Self-Study: Edits to a Nanobody against Phosphoenolpyruvate–Glycerone Phosphotransferase

The target is phosphoenolpyruvate–glycerone phosphotransferase from Caldanaerobius, possibly a single domain of it.

Target sequence: MVNIVLVSHSKKMAEGLQDLLYDMVKDSVRVVAVGGLEGDSLGTDAGRILNAIEEVYTDDGVVVITDLGSAVVSAQMAINMIEDEKKRNNVRIADCPFLEGAVAAVLEASIRGKIEDVLNAAQQARDYGKIV

Starting nanobody, numbered sequentially along the chain: QVQLVESGGGLVQPGGRLRLSCAASGFTGGILEMQWYRQSPGTERELVAAIIIQSGNSDYGDSVKGRFTISRDNAKTTVYLEMNSLKPEDTATYYCSAYEGVEKYWGRGTQVTVSS

A model of the two together, with the target as the first chain:
Amino acid sequence: MVNIVLVSHSKKMAEGLQDLLYDMVKDSVRVVAVGGLEGDSLGTDAGRILNAIEEVYTDDGVVVITDLGSAVVSAQMAINMIEDEKKRNNVRIADCPFLEGAVAAVLEASIRGKIEDVLNAAQQARDYGKIV
Amino acid sequence: QVQLVESGGGLVQPGGRLRLSCAASGFTGGILEMQWYRQSPGTERELVAAIIIQSGNSDYGDSVKGRFTISRDNAKTTVYLEMNSLKPEDTATYYCSAYEGVEKYWGRGTQVTVSS
């Protein structure tokens, strides 16, 4: 099962999205929220991201979804800290909107999608408009 | 609001074949995923098959894998369930469901009965 790590500069934002996704798929996909720095300040921390990745890692892989492009730096640092090359290559950052990408990703993961399917689903969320 | 209408249910002999359809209408955003569930009296509702609408990627419950096939039309508003090699155990009300965003919608169901 591909699992999801949500990275936001705001802990509350990441946890809010985690709650939304849990309501959708329950325990069928593990989703871990990461966000903020010490004392509730805004930011991202590569060490905390790494811990979340380790918590949910399986050989099916992990997809990381960030709120803003600046969080990609911290997420990539966390991935680079993984010593095992096979595991490191099996943790991927999705280039997608935070909310819409995460929704699409968990739905694909919930049908036992492979990591490339989950990444593609998340990325395609760029095309979803809200006004019809 | 999304409306889901199932059709194609009926009575069939063991070893037989049926094709169910589920037509979706009334959606304002994109439908992300559609599913078939089934339920017999006294049992919990069971996932039969699911399809991601955009990609066509699909998955199946273990009891139907190899016998049932889920697919969608080119307009991506209708999904099908091709049911082959039907068994008495497949007797159930079959429900279509769909995600539009985070909202899950259900159809009214169609009865499939497999008996001699």

Every structure and every binding outcome below is computed from predicted models; nothing here was measured.

1. The best design so far is the starting nanobody. Rank I52N, an edit in the second binding loop (CDR2), against it: which binds the target more strongly?

Prediction: Neither; the two look equivalent, and the best design so far stays as it is. Ile52 of the binder rests against Leu107, Glu108 and Ile111 of the target. Asn52 gives up that packing and forms a hydrogen bond to target Glu108 instead, while binder Asp59 adds packing against target Arg112. A plausible reading is that the new polar contacts roughly repay the lost greasy ones.

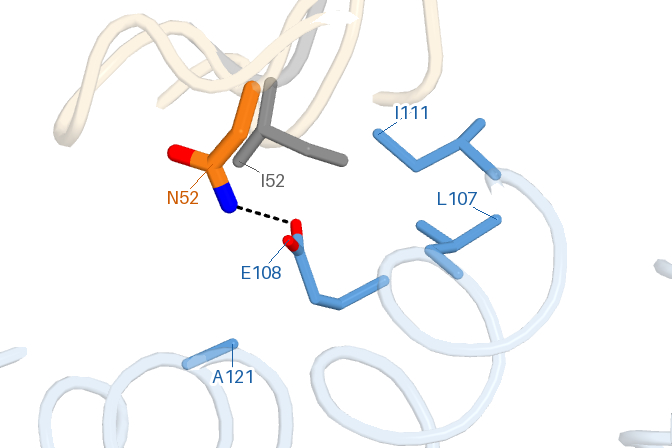
Close-up of I52N, with the old side chain in gray, the new one in orange and target residues, including Leu107, Glu108 and Ile111, in blue. Throughout, dashed lines are the polar contacts of just the one model drawn; a bond that most other predictions lack is treated as absent in the text.

2. Can the Y99W variant, edited in the third binding loop (CDR3), out-bind the best design so far?

Prediction: Yes, it can, by a plain margin, and Trp99 is carried forward. Tyr99 packs against target Met24 and Leu107, and its side chain also hydrogen-bonds to the backbone of Met24. Trp99 loses that hydrogen bond but keeps both packing contacts. Elsewhere, binder Thr28 loses its packing on target Val132. The larger aromatic surface of tryptophan probably suits these two greasy target residues better, enough to outweigh the losses.

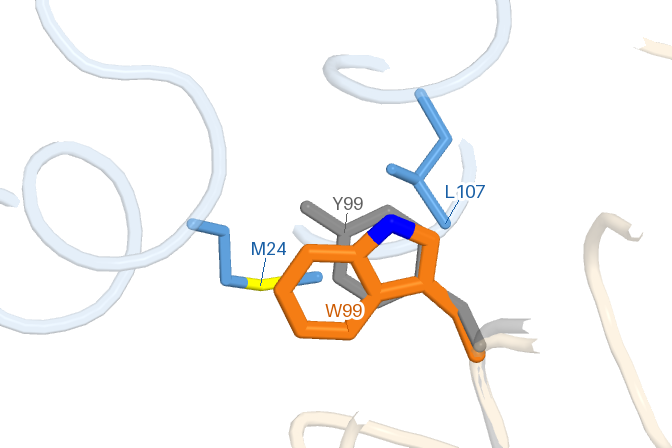
Close-up of Y99W beside target residues Met24 and Leu107.

3. Assess whether A50N, in CDR2, damages binding to the target.

Prediction: It does; binding suffers badly, so Ala50 stays. The small Ala50 side chain only just reaches target Ile111. With Asn50, the model offers no reliable placement of the binder, so there are no new contacts to interpret. One possible cause is that asparagine is both larger and more polar than alanine, at a spot facing a greasy residue.

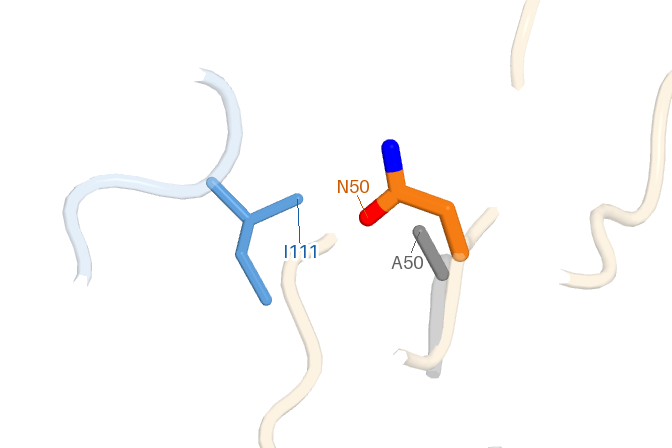
Close-up of A50N beside target residue Ile111.

4. Say whether N57R, also in CDR2, raises binding.

Prediction: It does, and by a large margin; Arg57 is carried forward. Asn57 makes hydrogen bonds to target Glu108 and Asp117. Arg57 forms salt bridges with both of these acids, hydrogen-bonds through its side chain to the backbone of Glu108 and Ile111, and packs on Glu108, Ile111 and Asp117. Nearby, binder Glu33 and Ala50 now pack on Ile111, and the backbone of binder Tyr60 hydrogen-bonds to target Arg112. The likely reason is charge: a positive side chain now faces two negative ones.

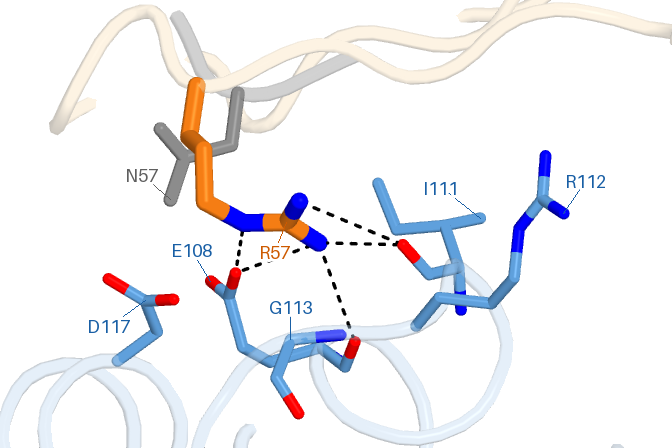
Close-up of N57R beside target residues including Glu108, Ile111 and Asp117.

5. Imagine a version of this binder that differs from the best design so far only by E33L, in the first binding loop (CDR1). How would its affinity for the target compare?

Prediction: Higher affinity than the reference, by a plain margin, so Leu33 is carried forward. Glu33 packs on target Ile111 alone. Leu33 keeps that contact and adds target Leu107. Replacing a charged side chain with a greasy one probably suits these two greasy neighbors.

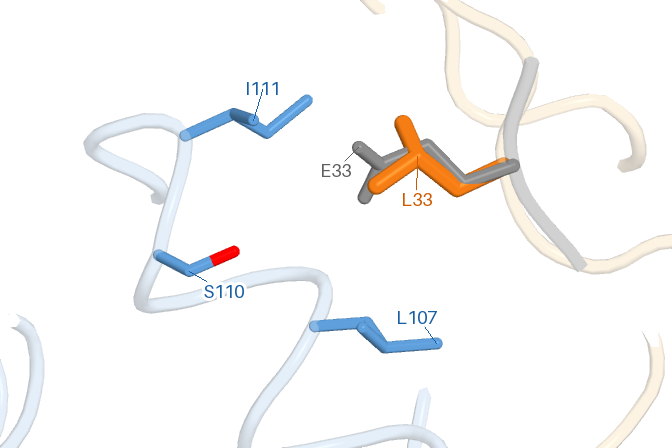
Close-up of E33L beside target residues Leu107, Ser110 and Ile111.

6. Rank R57H against the best design so far: which binds the target more strongly?

Prediction: The reference binds more strongly, by a plain margin, and Arg57 stays. Arg57 has salt bridges to target Glu108 and Asp117, side-chain hydrogen bonds to the backbone of Glu108 and Ile111, and packing on Ile111 and Asp117. His57 keeps only a hydrogen bond to Glu108 and packing on Ile111. Histidine is smaller and usually carries little positive charge near neutral pH, which may explain the weaker result.

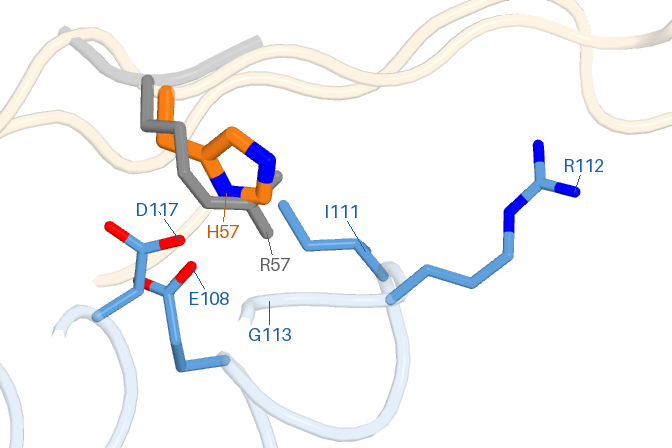
Close-up of R57H beside target residues including Glu108, Ile111 and Asp117.

7. Can the T28G variant, edited in CDR1, out-bind the best design so far?

Prediction: No, it ties, and Thr28 stays. Thr28 makes only marginal contact with target Val132, and Gly28 does the same. Removing a side chain that contributes so little contact would be expected to change little.

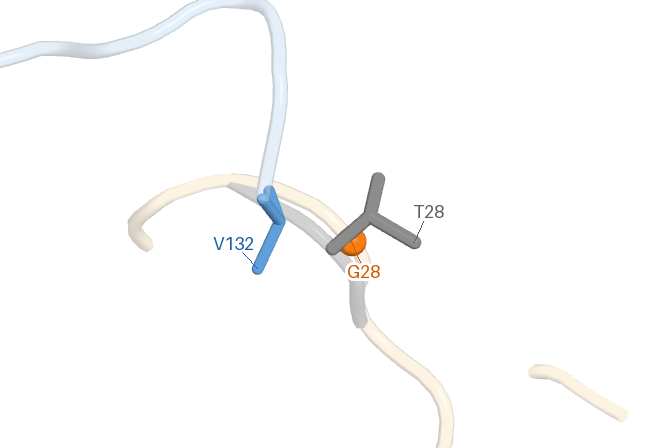
Close-up of T28G beside target residue Val132.

8. Assess whether R57P damages binding to the target.

Prediction: It does, and severely; Arg57 stays. The salt bridges, hydrogen bonds and packing described for Arg57 in variant 6 are what is at stake. With Pro57 the model finds no dependable placement, so no replacement contacts can be read. Proline has no charge to offer the target's Glu108 and Asp117, which is a likely part of the problem.

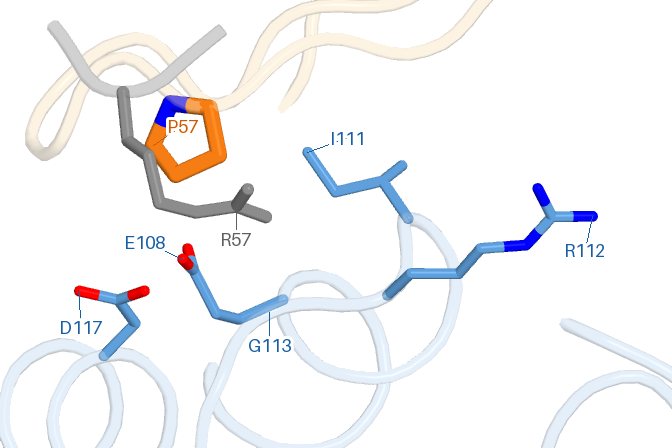
Close-up of R57P beside target residues including Glu108, Ile111 and Asp117.

9. Say whether V102M, in CDR3, raises binding.

Prediction: It doesn't; it lowers it by a plain margin, and Val102 stays. Val102 packs on target Leu20, Met24 and Val103. Met102 keeps all three and adds target Leu99, while binder Thr28 regains packing on target Val132. The contacts alone therefore don't explain the drop. Perhaps the longer, more flexible methionine fits this spot less well than compact valine.

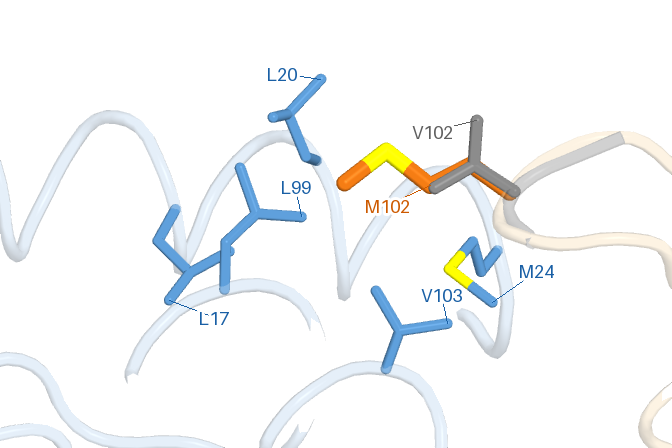
Close-up of V102M beside target residues including Leu20, Met24, Leu99 and Val103.

10. Imagine a version of this binder that differs from the best design so far only by R57K. How would its affinity for the target compare?

Prediction: Much lower affinity than the reference, so Arg57 stays. Lysine keeps the positive charge that Arg57 directs at target Glu108 and Asp117, yet the model yields no trustworthy placement and thus no contacts to compare. Charge alone does not seem to be enough here. Arginine's broader, flatter charged group, able to make several hydrogen bonds at once, may be what lysine cannot replace.

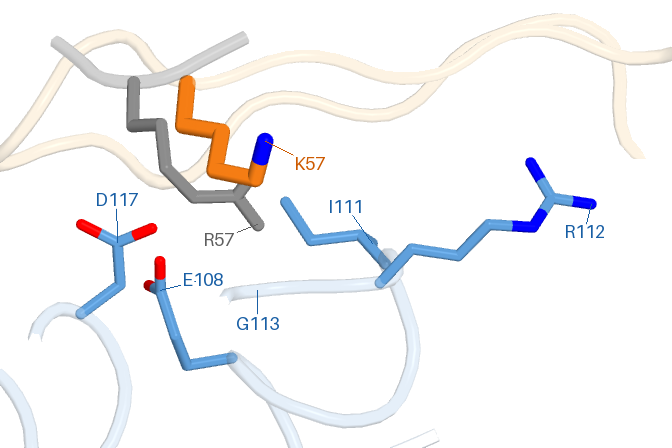
Close-up of R57K beside target residues including Glu108, Ile111 and Asp117.

11. Rank A50T against the best design so far: which binds the target more strongly?

Prediction: The reference binds far more strongly, and Ala50 stays. Thr50 still packs on target Ile111, as Ala50 does, but the surroundings change. Binder Leu33 loses target Leu107 and Ile111, and binder Leu32 loses target Tyr128. In return, binder Ile52 packs on Leu107, Gln54 on Tyr128 and Arg57 on Glu108. The extra bulk of threonine may disturb its neighbors at a cost that these gains don't cover.

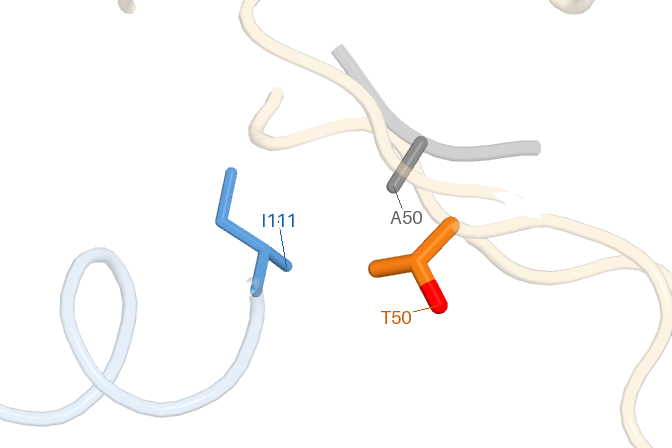
Close-up of A50T beside target residue Ile111.

12. Can the R57N variant out-bind the best design so far?

Prediction: No, it falls far short, and Arg57 stays. This edit restores the starting residue at position 57, now alongside Trp99 and Leu33. Asn57 makes hydrogen bonds to target Glu108 and Asp117, but the salt bridges, the packing on Ile111 and Asp117, and the hydrogen bonds to the target's backbone are gone. Asparagine is polar but uncharged, so it probably answers the two acids less fully.

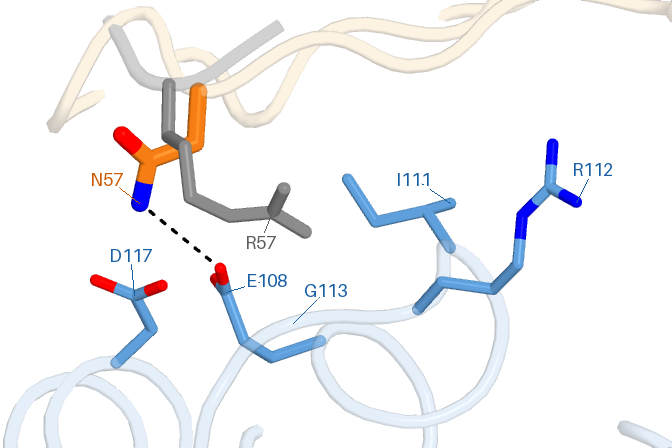
Close-up of R57N beside target residues including Glu108, Ile111 and Asp117.

13. Assess whether V102R damages binding to the target.

Prediction: It does, by a large margin, and Val102 stays. Arg102 still packs on target Leu20 and Met24 and gains a salt bridge with target Asp23, but it loses Val103. The new salt bridge evidently doesn't rescue the prediction. A likely reason is that a large charged side chain is poorly suited to a mostly greasy patch.

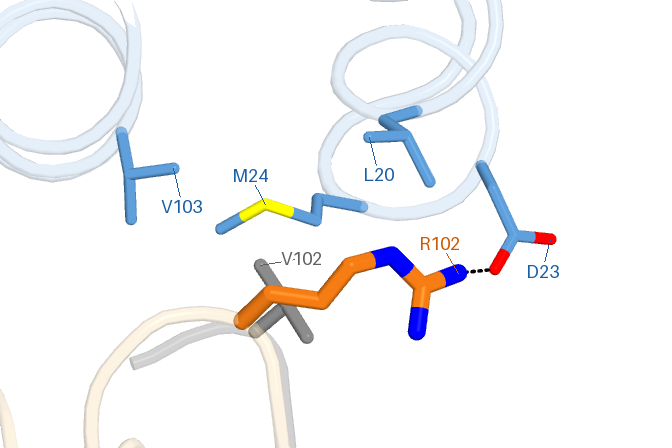
Close-up of V102R beside target residues Leu20, Asp23, Met24 and Val103.

14. Say whether L32Y, in CDR1, raises binding.

Prediction: It doesn't; binding is flat, and Leu32 stays. Leu32 packs on target Leu107 and Tyr128. Tyr32 keeps both and adds Val103 and Ala104. The backbone of binder Ile31 also gains a hydrogen bond to target Tyr128, and binder Gln54 packs on target Gln124 and Tyr128. The contacts don't show why these additions bring no predicted benefit; a longer contact list is not always a stronger interface.

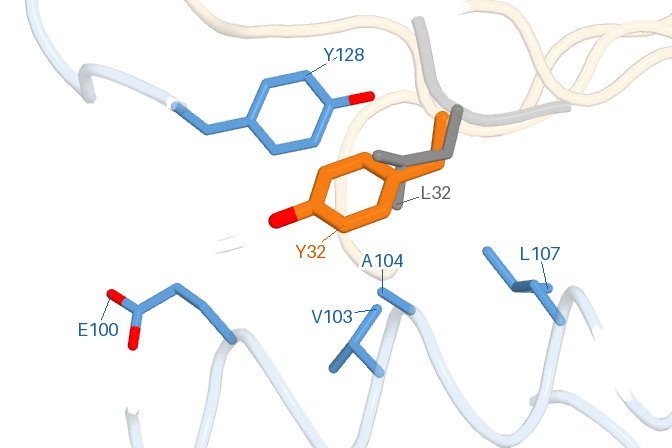
Close-up of L32Y beside target residues including Val103, Ala104, Leu107 and Tyr128.

15. Imagine a version of this binder that differs from the best design so far only by I52M. How would its affinity for the target compare?

Prediction: Higher affinity than the reference, by a plain margin, so Met52 is carried forward. Ile52 and Met52 both pack on target Glu108 and Ile111. Nearby, Arg57 gains packing on Glu108 but loses its hydrogen bond to that residue's backbone. These small changes don't clearly explain the gain, though methionine's longer, more flexible side chain may settle better against this surface.

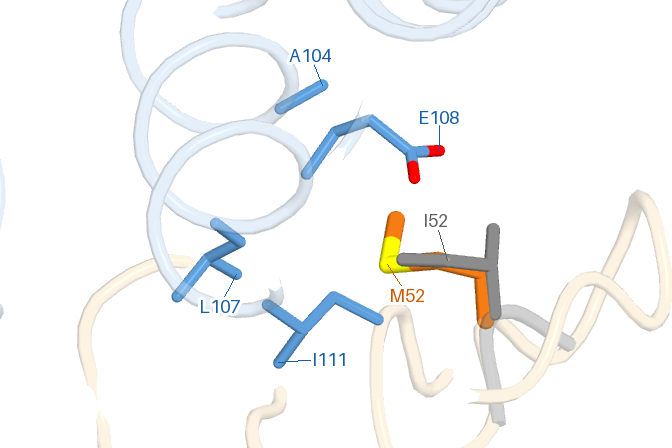
Close-up of I52M beside target residues Ala104, Leu107, Glu108 and Ile111.

16. Rank R57I against the best design so far: which binds the target more strongly?

Prediction: The reference binds far more strongly, and Arg57 stays. Arg57 has salt bridges to target Glu108 and Asp117, a side-chain hydrogen bond to the backbone of Ile111, and packing on all three residues. Ile57 retains only packing on Asp117. A greasy side chain cannot pair with the acids' charge, which probably accounts for much of the loss.

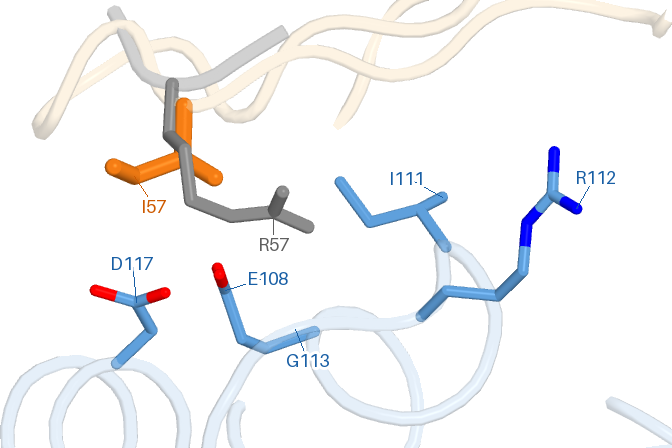
Close-up of R57I beside target residues including Glu108, Ile111 and Asp117.

The overall best design carries Y99W, N57R, E33L and I52M, and is predicted to bind far more strongly than the starting nanobody.

Final sequence: QVQLVESGGGLVQPGGRLRLSCAASGFTGGILLMQWYRQSPGTERELVAAIMIQSGRSDYGDSVKGRFTISRDNAKTTVYLEMNSLKPEDTATYYCSAWEGVEKYWGRGTQVTVSS

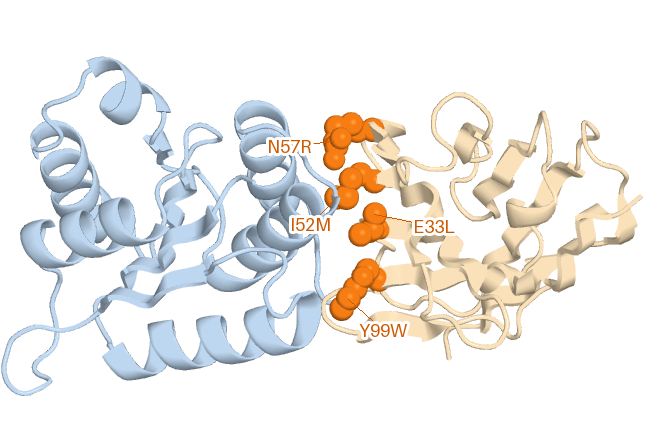
The whole final complex, with the target in pale blue, the binder in pale orange and the side chains that differ from the start as orange spheres.

What this target wants from a binder

The predictions favor arginine at position 57 above all. It faces target Glu108 and Asp117, and histidine, lysine, asparagine, proline and isoleucine all rank below it. Positive charge probably helps, but lysine's poor showing suggests that arginine's shape and hydrogen bonding matter too.

Around target Leu107 and Ile111, the predictions favor greasy side chains. Leucine outranks glutamate at position 33, and tryptophan outranks tyrosine at position 99, where target Met24 also lies. At position 52, methionine outranks isoleucine, though asparagine matched isoleucine in the starting design, so a greasy residue there is not a strict need. At position 32, leucine and tyrosine look interchangeable.

Two positions favor small or compact residues. Alanine at 50 beats both asparagine and threonine, so added size and polarity are best avoided there. Valine at 102, set against Leu20, Met24 and Val103, beats both methionine and arginine, even though each of those gains a contact.

Position 28, at the edge near Val132, appears to matter little. Asp59 forms a salt bridge with target Arg112 and is a sensible residue to keep, although no variant tests it.